# Reading a nanobody interface on a scorpion venom protein

The starting design is a 124-residue nanobody aimed at venom protein 29-like from Centruroides. All structures and outcomes here are computed, with no experimental confirmation.

Target sequence: MKHFLTFSLIITHFCTAYAFQLDEAKAAYCTLPDDFQTRILECSISRSPEIMDELSDIYDQCVNEYYHYPEKSEAIITYTCDSDIFNDKNVNKCIQEYRKDLPEIDDDEWEKAINALKYCFVNA

Starting nanobody: QVQLVESGGGLVQAGGSLTLSCVASGRTSRSGTMGWFRQAPGKEREFVAAIRRRAGSTNYADSVKGRFTISRDDAKNTVYLQMNSLKPEETAVYYCAASRRFKITTGEGDYEYWGQGTQVTVSS

Predicted structure:
């Protein structure tokens, strides 16, 4: 049964598939220069199934209930890479509430999202 | 990204009924919120009704509660506004609007995508 993780669902699944720890995958992404972080994230969302774009909207909107990041990519990157925001109880409660509006992500959708991420790390 | 096309406007007698349709297209056009605004001659555009695309919950302006019904047909990616017991003061251009926000809001500035509008004229 698939969990809806508070860390980027794509990065978490990628880590499991390649035996990476979640903190190691997050640390690797979060050490990239800002421009690369943005390009990889935007590339990945645009090449992923539509439900990943919908999920990314929930993260963006929930972060922006309590913080102010005018760009969707900034909100998501900050959530991923800033431990205070990542662990913010109000942000995470918001995400959990609106996540219920979306269906579960099936295995085919996960595989496509992982392949989009792999592609975007190389090509973004 | 989201394109909106309204239809169903026209001339109707006071007390009559009319159904407006709004067909959405584009990536993420099936999520977030969609709604209807209207603008009478010489007045500001005002909120009429909105629906959360995934959850289906609705909100109505007080002036139309009980007479107007907003609904959707997921297969056609279409939102409807059924207008009953129409009054002459409801003569206006009706606009379909959409937002990637999951929360229903009544401010026009919260809606990113707009149709061209459809004229509704209620004769006395």
């Amino acid at each position: 049964m698939k969990h809806f993780l508070t860390f980027s669902l794509i990065i978490t699944h990628f880590c499991t598939a390649y035996a990476f720890q979640l903190d190691e995958a997050k640390a690797a992404y979060c050490t990239l220069p800002d421009d690369f972080q943005t390009r990889i994230l935007e590339c990945s969302i645009s090449r992923s199934p539509e439900i990943m774009d919908e999920l990314s909207d929930i993260y963006d909107q929930c972060v922006n209930e309590y913080y102010h990041y005018p760009e969707k990519s900034e909100a998501i990157i900050t959530y991923t890479c800033d431990s205070d925001i990542f662990n913010d109880k109000n942000v995470n409660k918001c995400i959990q509430e609106y996540r219920k509006d979306l269906p579960e992500i099936d295995d085919d959708e996960w595989e496509k999202a992982i392949n989009a991420l792999k592609y975007c790390f190389v090509n973004a | 990204q989201v394109q909106l096309v309204e239809s169903g406007g026209g001339l109707v007698q006071a007390g009559g009924s009319l159904t407006l349709s709004c067909v959405a297209s584009g990536r993420t056009s099936r999520s977030g919120t969609m709604g209807w605004f209207r603008q009478a001659p010489g007045k500001e555009r005002e909120f009429v009704a909105a629906i959360r695309r995934r959850a289906g919950s609705t909100n109505y302006a007080d002036s139309v509660k009980g007479r107007f019904t907003i609904s959707r047909d997921d297969a056609k990616n279409t939102v409807y506004l059924q207008m009953n017991s129409l009054k002459p003061e409801e003569t206006a251009v009706y606009y379909c609007a959409a937002s990637r926000r999951f929360k229903i809001t009544t401010g026009e500035g919260d809606y990113e995508y707009w149709g061209q509008g459809t004229q509704v004229t209620v004769s006395s």

Numbering runs sequentially along each chain, without an antibody scheme.

The nanobody sets its three binding loops against a largely helical, acidic surface. In CDR1, Arg27 hydrogen-bonds to the target's backbone and forms a salt bridge with its Asp53, while Thr28 and Ser31 lie alongside. In CDR2, Arg52 and Arg54 pair with the target's Asp101 and Glu54, respectively. In CDR3, Arg100 pairs with the target's Asp53 and Asp57, Lys103 reaches its Glu65, and Phe102 rests against its Ile58, Gln61 and Tyr98.

## 1. A55G + F102L

Problem: Does the A55G + F102L variant gain or lose predicted affinity relative to the starting design?

Solution: It gains a great deal of predicted affinity. In CDR3, leucine keeps phenylalanine's contacts with the target's Ile58, Gln61 and Tyr98. In CDR2, glycine grazes the target's Asp101, as alanine did, and neighbouring Arg54 now leans on the target's Leu102 and Pro103. Smaller side chains may let the loops settle closer, but neither edit can be credited alone. Both are carried forward.

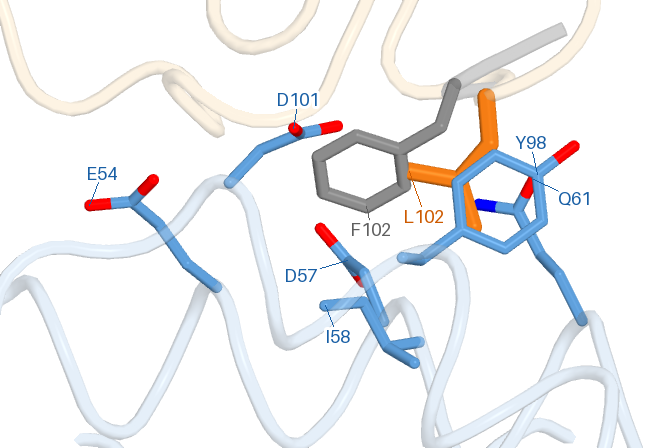
F102L near the target's Ile58, Gln61 and Tyr98, with the old side chain gray, the new one orange and target residues blue. Here and below, any dashes link polar atoms that lie close in one sampled model; a bond that most other predictions lack is treated as absent in the text.

## 2. R52L

Problem: Is R52L expected to make the binder stick better?

Solution: No, predicted binding is much worse. Arg52 lies against the target's Tyr98 and pairs with its Asp101; with leucine, no reliable placement emerges. Leucine offers a greasy surface but no charge, so the salt bridge probably matters. Arg52 stays.

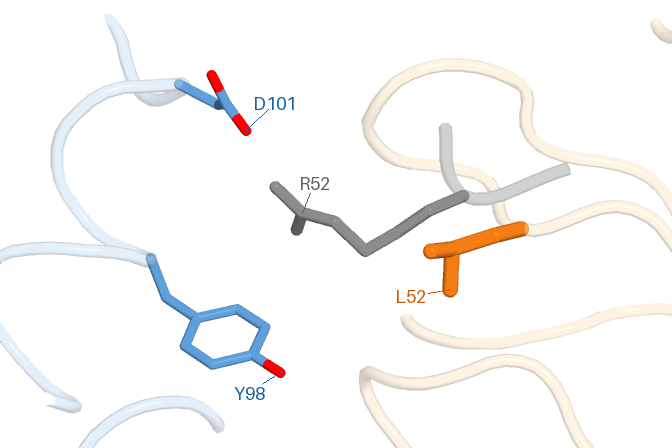
R52L beside the target's Tyr98 and Asp101.

## 3. R27S

Problem: How should R27S rank against the best design so far in predicted binding?

Solution: Below it. Arg27 hydrogen-bonds to the target's backbone at Ser46, Ser48 and Pro49, touches Glu50 and pairs with Asp53. Serine makes no lasting contact, probably lacking both reach and charge. The binder's Arg30 picks up the target's Glu50, but its Arg54 leaves the target's Pro103. The edit is dropped.

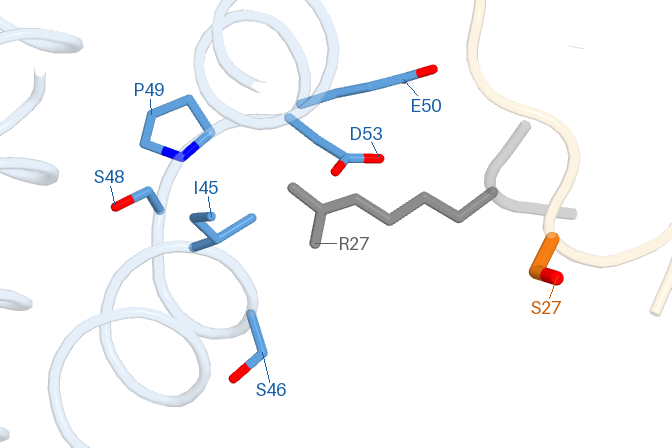
R27S near the target's Ser46, Ser48, Pro49, Glu50 and Asp53.

## 4. R100E + K103W

Problem: Would R100E + K103W strengthen the modelled grip?

Solution: No, the modelled grip weakens sharply, and the variant has no dependable pose. Glutamate replaces the arginine paired with the target's Asp53 and Asp57, while tryptophan replaces the lysine paired with its Glu65. Charge repulsion, lost pairing or added bulk could each contribute. Neither edit is kept.

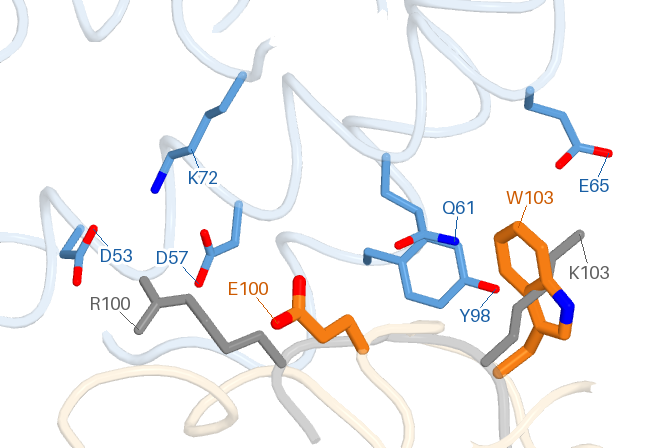
R100E + K103W among the target's Asp53, Asp57, Gln61, Glu65, Lys72 and Tyr98.

## 5. R30Y + L102S

Problem: Would R30Y + L102S change predicted binding?

Solution: Yes, it is predicted to be far weaker, with the pose left uncertain. In CDR1, tyrosine removes a positive charge resting against the target's Glu54. In CDR3, small, polar serine seems a poor cover for the target's Ile58 and Tyr98. Their separate effects are unknown, and both are dropped.

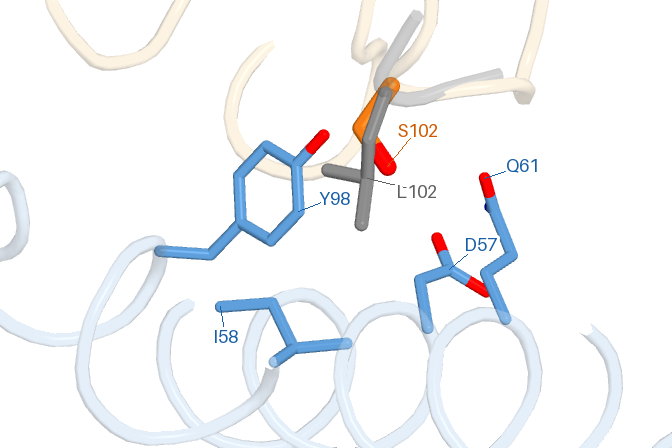
L102S, laid onto the earlier design's pose, near the target's Ile58, Gln61 and Tyr98.

## 6. T33I

Problem: Does T33I outperform the best design so far in predicted binding?

Solution: Yes, it is predicted to outperform it. Neither threonine nor isoleucine at this CDR1 position touches the target consistently, so contacts do not explain the gain. The more hydrophobic side chain might support the loops from within. T33I joins A55G + F102L.

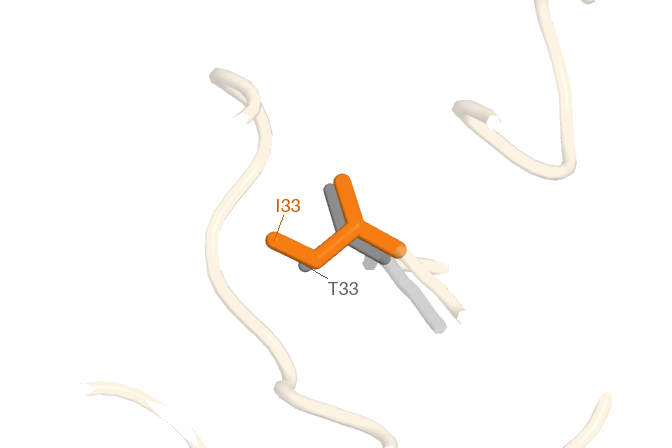
T33I, with no target residue close enough to be drawn.

## 7. R54Y

Problem: Does the R54Y variant gain or lose predicted affinity?

Solution: It loses much of its predicted affinity. Tyrosine keeps arginine's contacts with the target's Leu102 and Pro103 and adds Asp101, but gives up the salt bridge to the target's Glu54. The binder's Arg30 now pairs with that glutamate and Glu50, apparently without compensating. Arg54 stays.

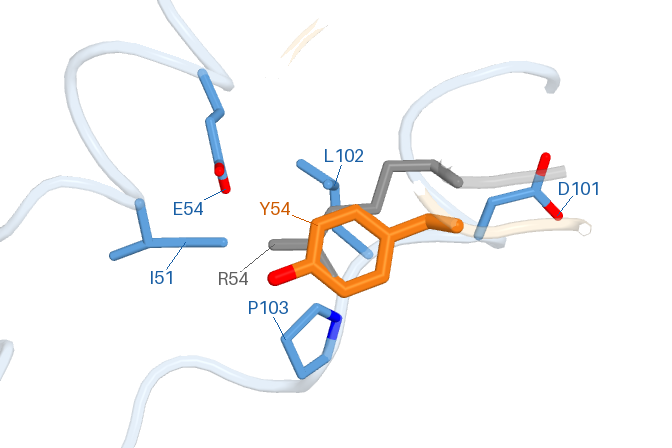
R54Y near the target's Glu54, Asp101, Leu102 and Pro103.

## 8. R54V

Problem: Should R54V be expected to improve binding?

Solution: No, predicted binding is far worse. Valine touches only the target's Asp101, losing Glu54, Leu102 and Pro103, and the binder's Arg30 again takes up the target's Glu50 and Glu54. With large and small replacements both faring poorly, the missing charge is the likeliest shared cause. The edit is dropped.

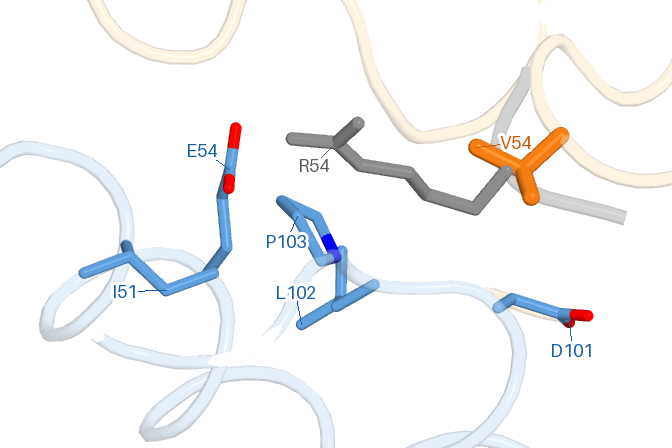
R54V near the target's Glu54, Asp101, Leu102 and Pro103.

## 9. G55S

Problem: Where does G55S rank against the best design so far in computed binding?

Solution: Below it. Serine brushes the target's Asp101 just as glycine does, yet contacts shift elsewhere. The binder's Ser29 and Ser31 gain hydrogen bonds, while its Arg27 and Thr28 lose the target's Asp53 and its Arg54 loses the target's Pro103. Glycine may permit a CDR2 shape that seats the nanobody better, and it stays.

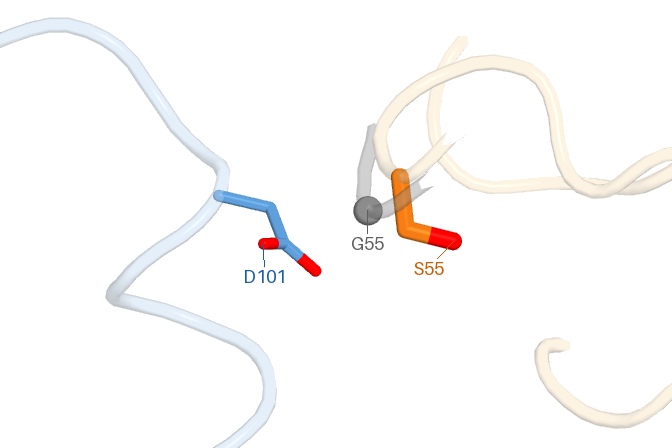
G55S beside the target's Asp101.

## 10. G109E

Problem: Would G109E tighten the predicted grip?

Solution: No, predicted binding stays roughly where it was. Neither residue at this CDR3 position holds a contact with the target, so the added negative charge is probably too distant to matter. The edit is not carried forward.

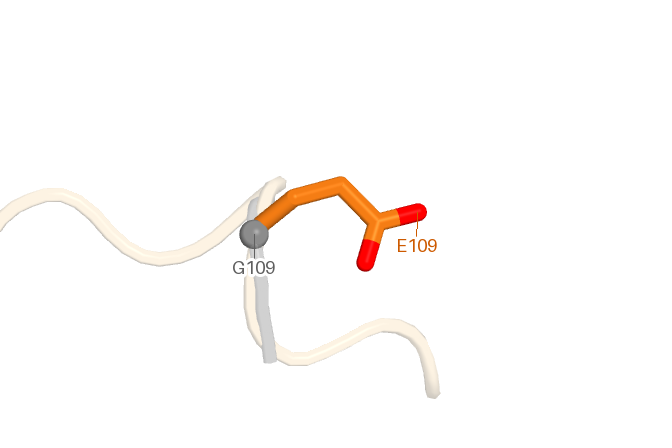
G109E, with no target residue near enough to be drawn.

## 11. R54G + G55K

Problem: Would R54G + G55K leave the binder binding any differently in the model?

Solution: Yes, much more weakly in the model. Gly54 loses arginine's hold on the target's Glu54, Leu102 and Pro103, and Lys55 finds no steady partner. The binder's Arg30 again pairs with the target's Glu54. A positive charge one position along apparently cannot substitute, though losing Gly55 may also hurt. Both edits are dropped.

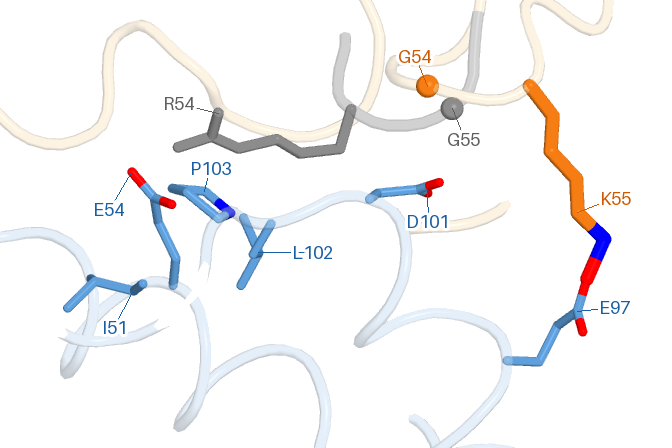
R54G + G55K near the target's Glu54, Asp101, Leu102 and Pro103.

## 12. R27G + R54G

Problem: Is R27G + R54G predicted to outperform the best design so far?

Solution: No, it is predicted to underperform by a wide margin. Gly27 only skims the target's Glu50 and Gly54 its Asp101, so the arginines' salt bridges are gone. The nanobody shifts, and its Thr28 leaves the target's Asp53. Removing anchors from both CDR1 and CDR2 plausibly explains the movement. Neither edit is kept.

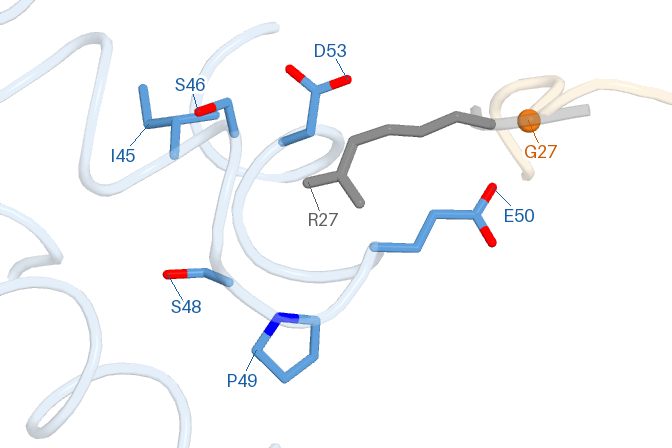
R27G near the target's Ile45, Ser48, Glu50 and Asp53.

## 13. R52F

Problem: Does the R52F variant gain or lose computed affinity?

Solution: Computed affinity falls steeply, and no convincing pose is found. Phenylalanine could in principle stack on the target's Tyr98, but like leucine it cannot pair with Asp101. This again suggests that the position needs charge. Arg52 stays.

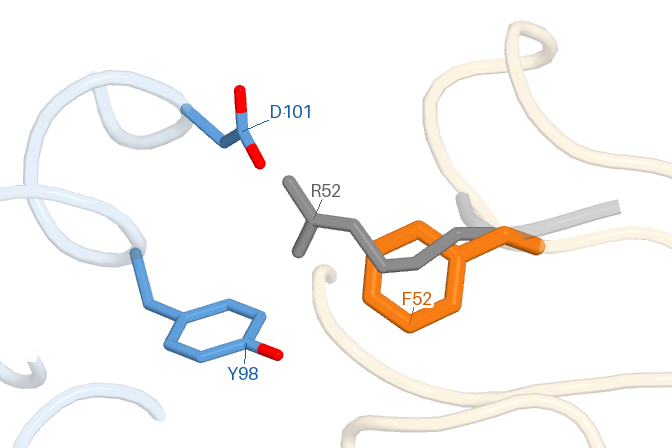
R52F beside the target's Tyr98 and Asp101.

## 14. T28I + L102F

Problem: Does T28I + L102F make the binder stick better in the prediction?

Solution: No, predicted binding is much worse, and the placement is unreliable. Isoleucine puts a greasy side chain where threonine meets the target's Asp53, and phenylalanine restores bulk beside its Ile58 and Tyr98. The starting design docked with Phe102, so that residue is not an obvious sole cause. Both edits are dropped.

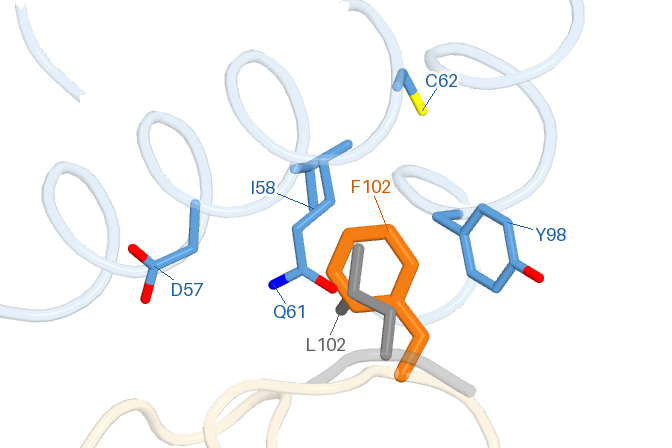
L102F near the target's Ile58, Gln61, Cys62 and Tyr98.

## 15. R27Q

Problem: How should R27Q rank against the best design so far in modelled binding?

Solution: Far below it. Glutamine can donate hydrogen bonds, yet it keeps none of arginine's contacts with the target's Ile45, Ser48, Glu50 or Asp53. The binder's Arg54 also slips off the target's Pro103. As with serine, polarity without arginine's length and charge seems insufficient. Arg27 stays.

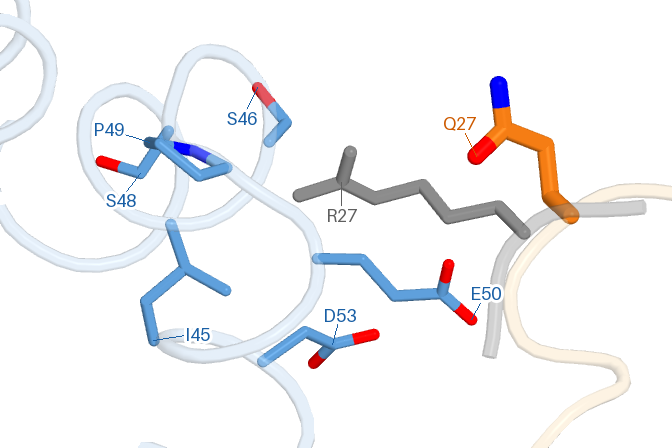
R27Q near the target's Ile45, Ser48, Glu50 and Asp53.

## 16. R27V + L102V

Problem: Is R27V + L102V expected to strengthen the grip?

Solution: No, the predicted grip is much weaker. Val102 preserves leucine's contacts with the target's Ile58, Gln61 and Tyr98, whereas Val27 loses all of arginine's, and the binder's Thr28 leaves the target's Asp53. Earlier edits at position 27 make it the likelier cause, though L102V is not tested alone. Neither is kept.

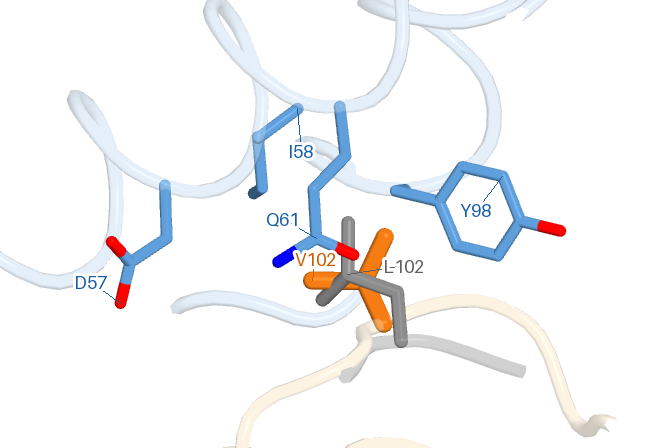
L102V near the target's Ile58, Gln61 and Tyr98.

## 17. R52E + R100I

Problem: Would R52E + R100I alter predicted binding?

Solution: Yes, predicted binding is far weaker, with no trustworthy pose. Glutamate brings a like charge to the position facing the target's Asp101, and isoleucine cannot pair with its Asp53 or Asp57. Losing Arg52 was costly on its own, so the share due to R100I is unknown. Both edits are dropped.

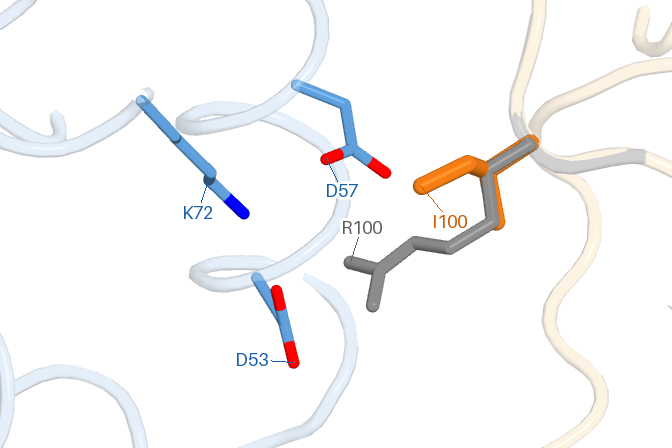
R100I, laid onto the earlier design's pose, near the target's Asp53, Asp57 and Lys72.

## What this target wants from a binder

The best design overall carries T33I + A55G + F102L. It is predicted to bind far better than the start, with a confidently modelled interface.

Final nanobody: QVQLVESGGGLVQAGGSLTLSCVASGRTSRSGIMGWFRQAPGKEREFVAAIRRRGGSTNYADSVKGRFTISRDDAKNTVYLQMNSLKPEETAVYYCAASRRLKITTGEGDYEYWGQGTQVTVSS

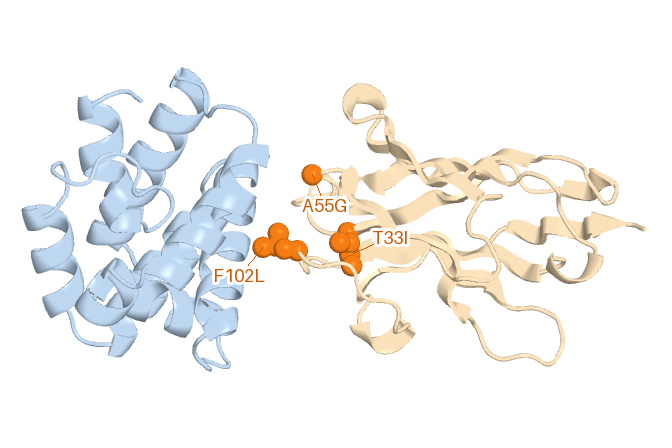
The whole final complex, with the target pale blue, the binder pale orange and the side chains that differ from the start as orange spheres.

The predictions favor long, positively charged side chains placed to meet the target's acids. The evidence is clearest for the binder's Arg27 at the target's Asp53 and nearby backbone, Arg52 at its Asp101 and Tyr98, and Arg54 at its Glu54, Leu102 and Pro103. The binder's Arg100 and Lys103 pair with the target's Asp53, Asp57 and Glu65 and look worth keeping, although they change only in combined edits.

At binder position 102, the predictions lean toward a medium-sized hydrophobic side chain such as leucine against the target's Ile58, Gln61 and Tyr98, though no variant isolates it. They also favor glycine over serine at binder position 55 and isoleucine over threonine at 33, possibly for loop shape.

They argue against replacing the anchoring arginines with neutral or acidic residues, and against expecting a nearby charge or extra contacts elsewhere to make up for a lost salt bridge.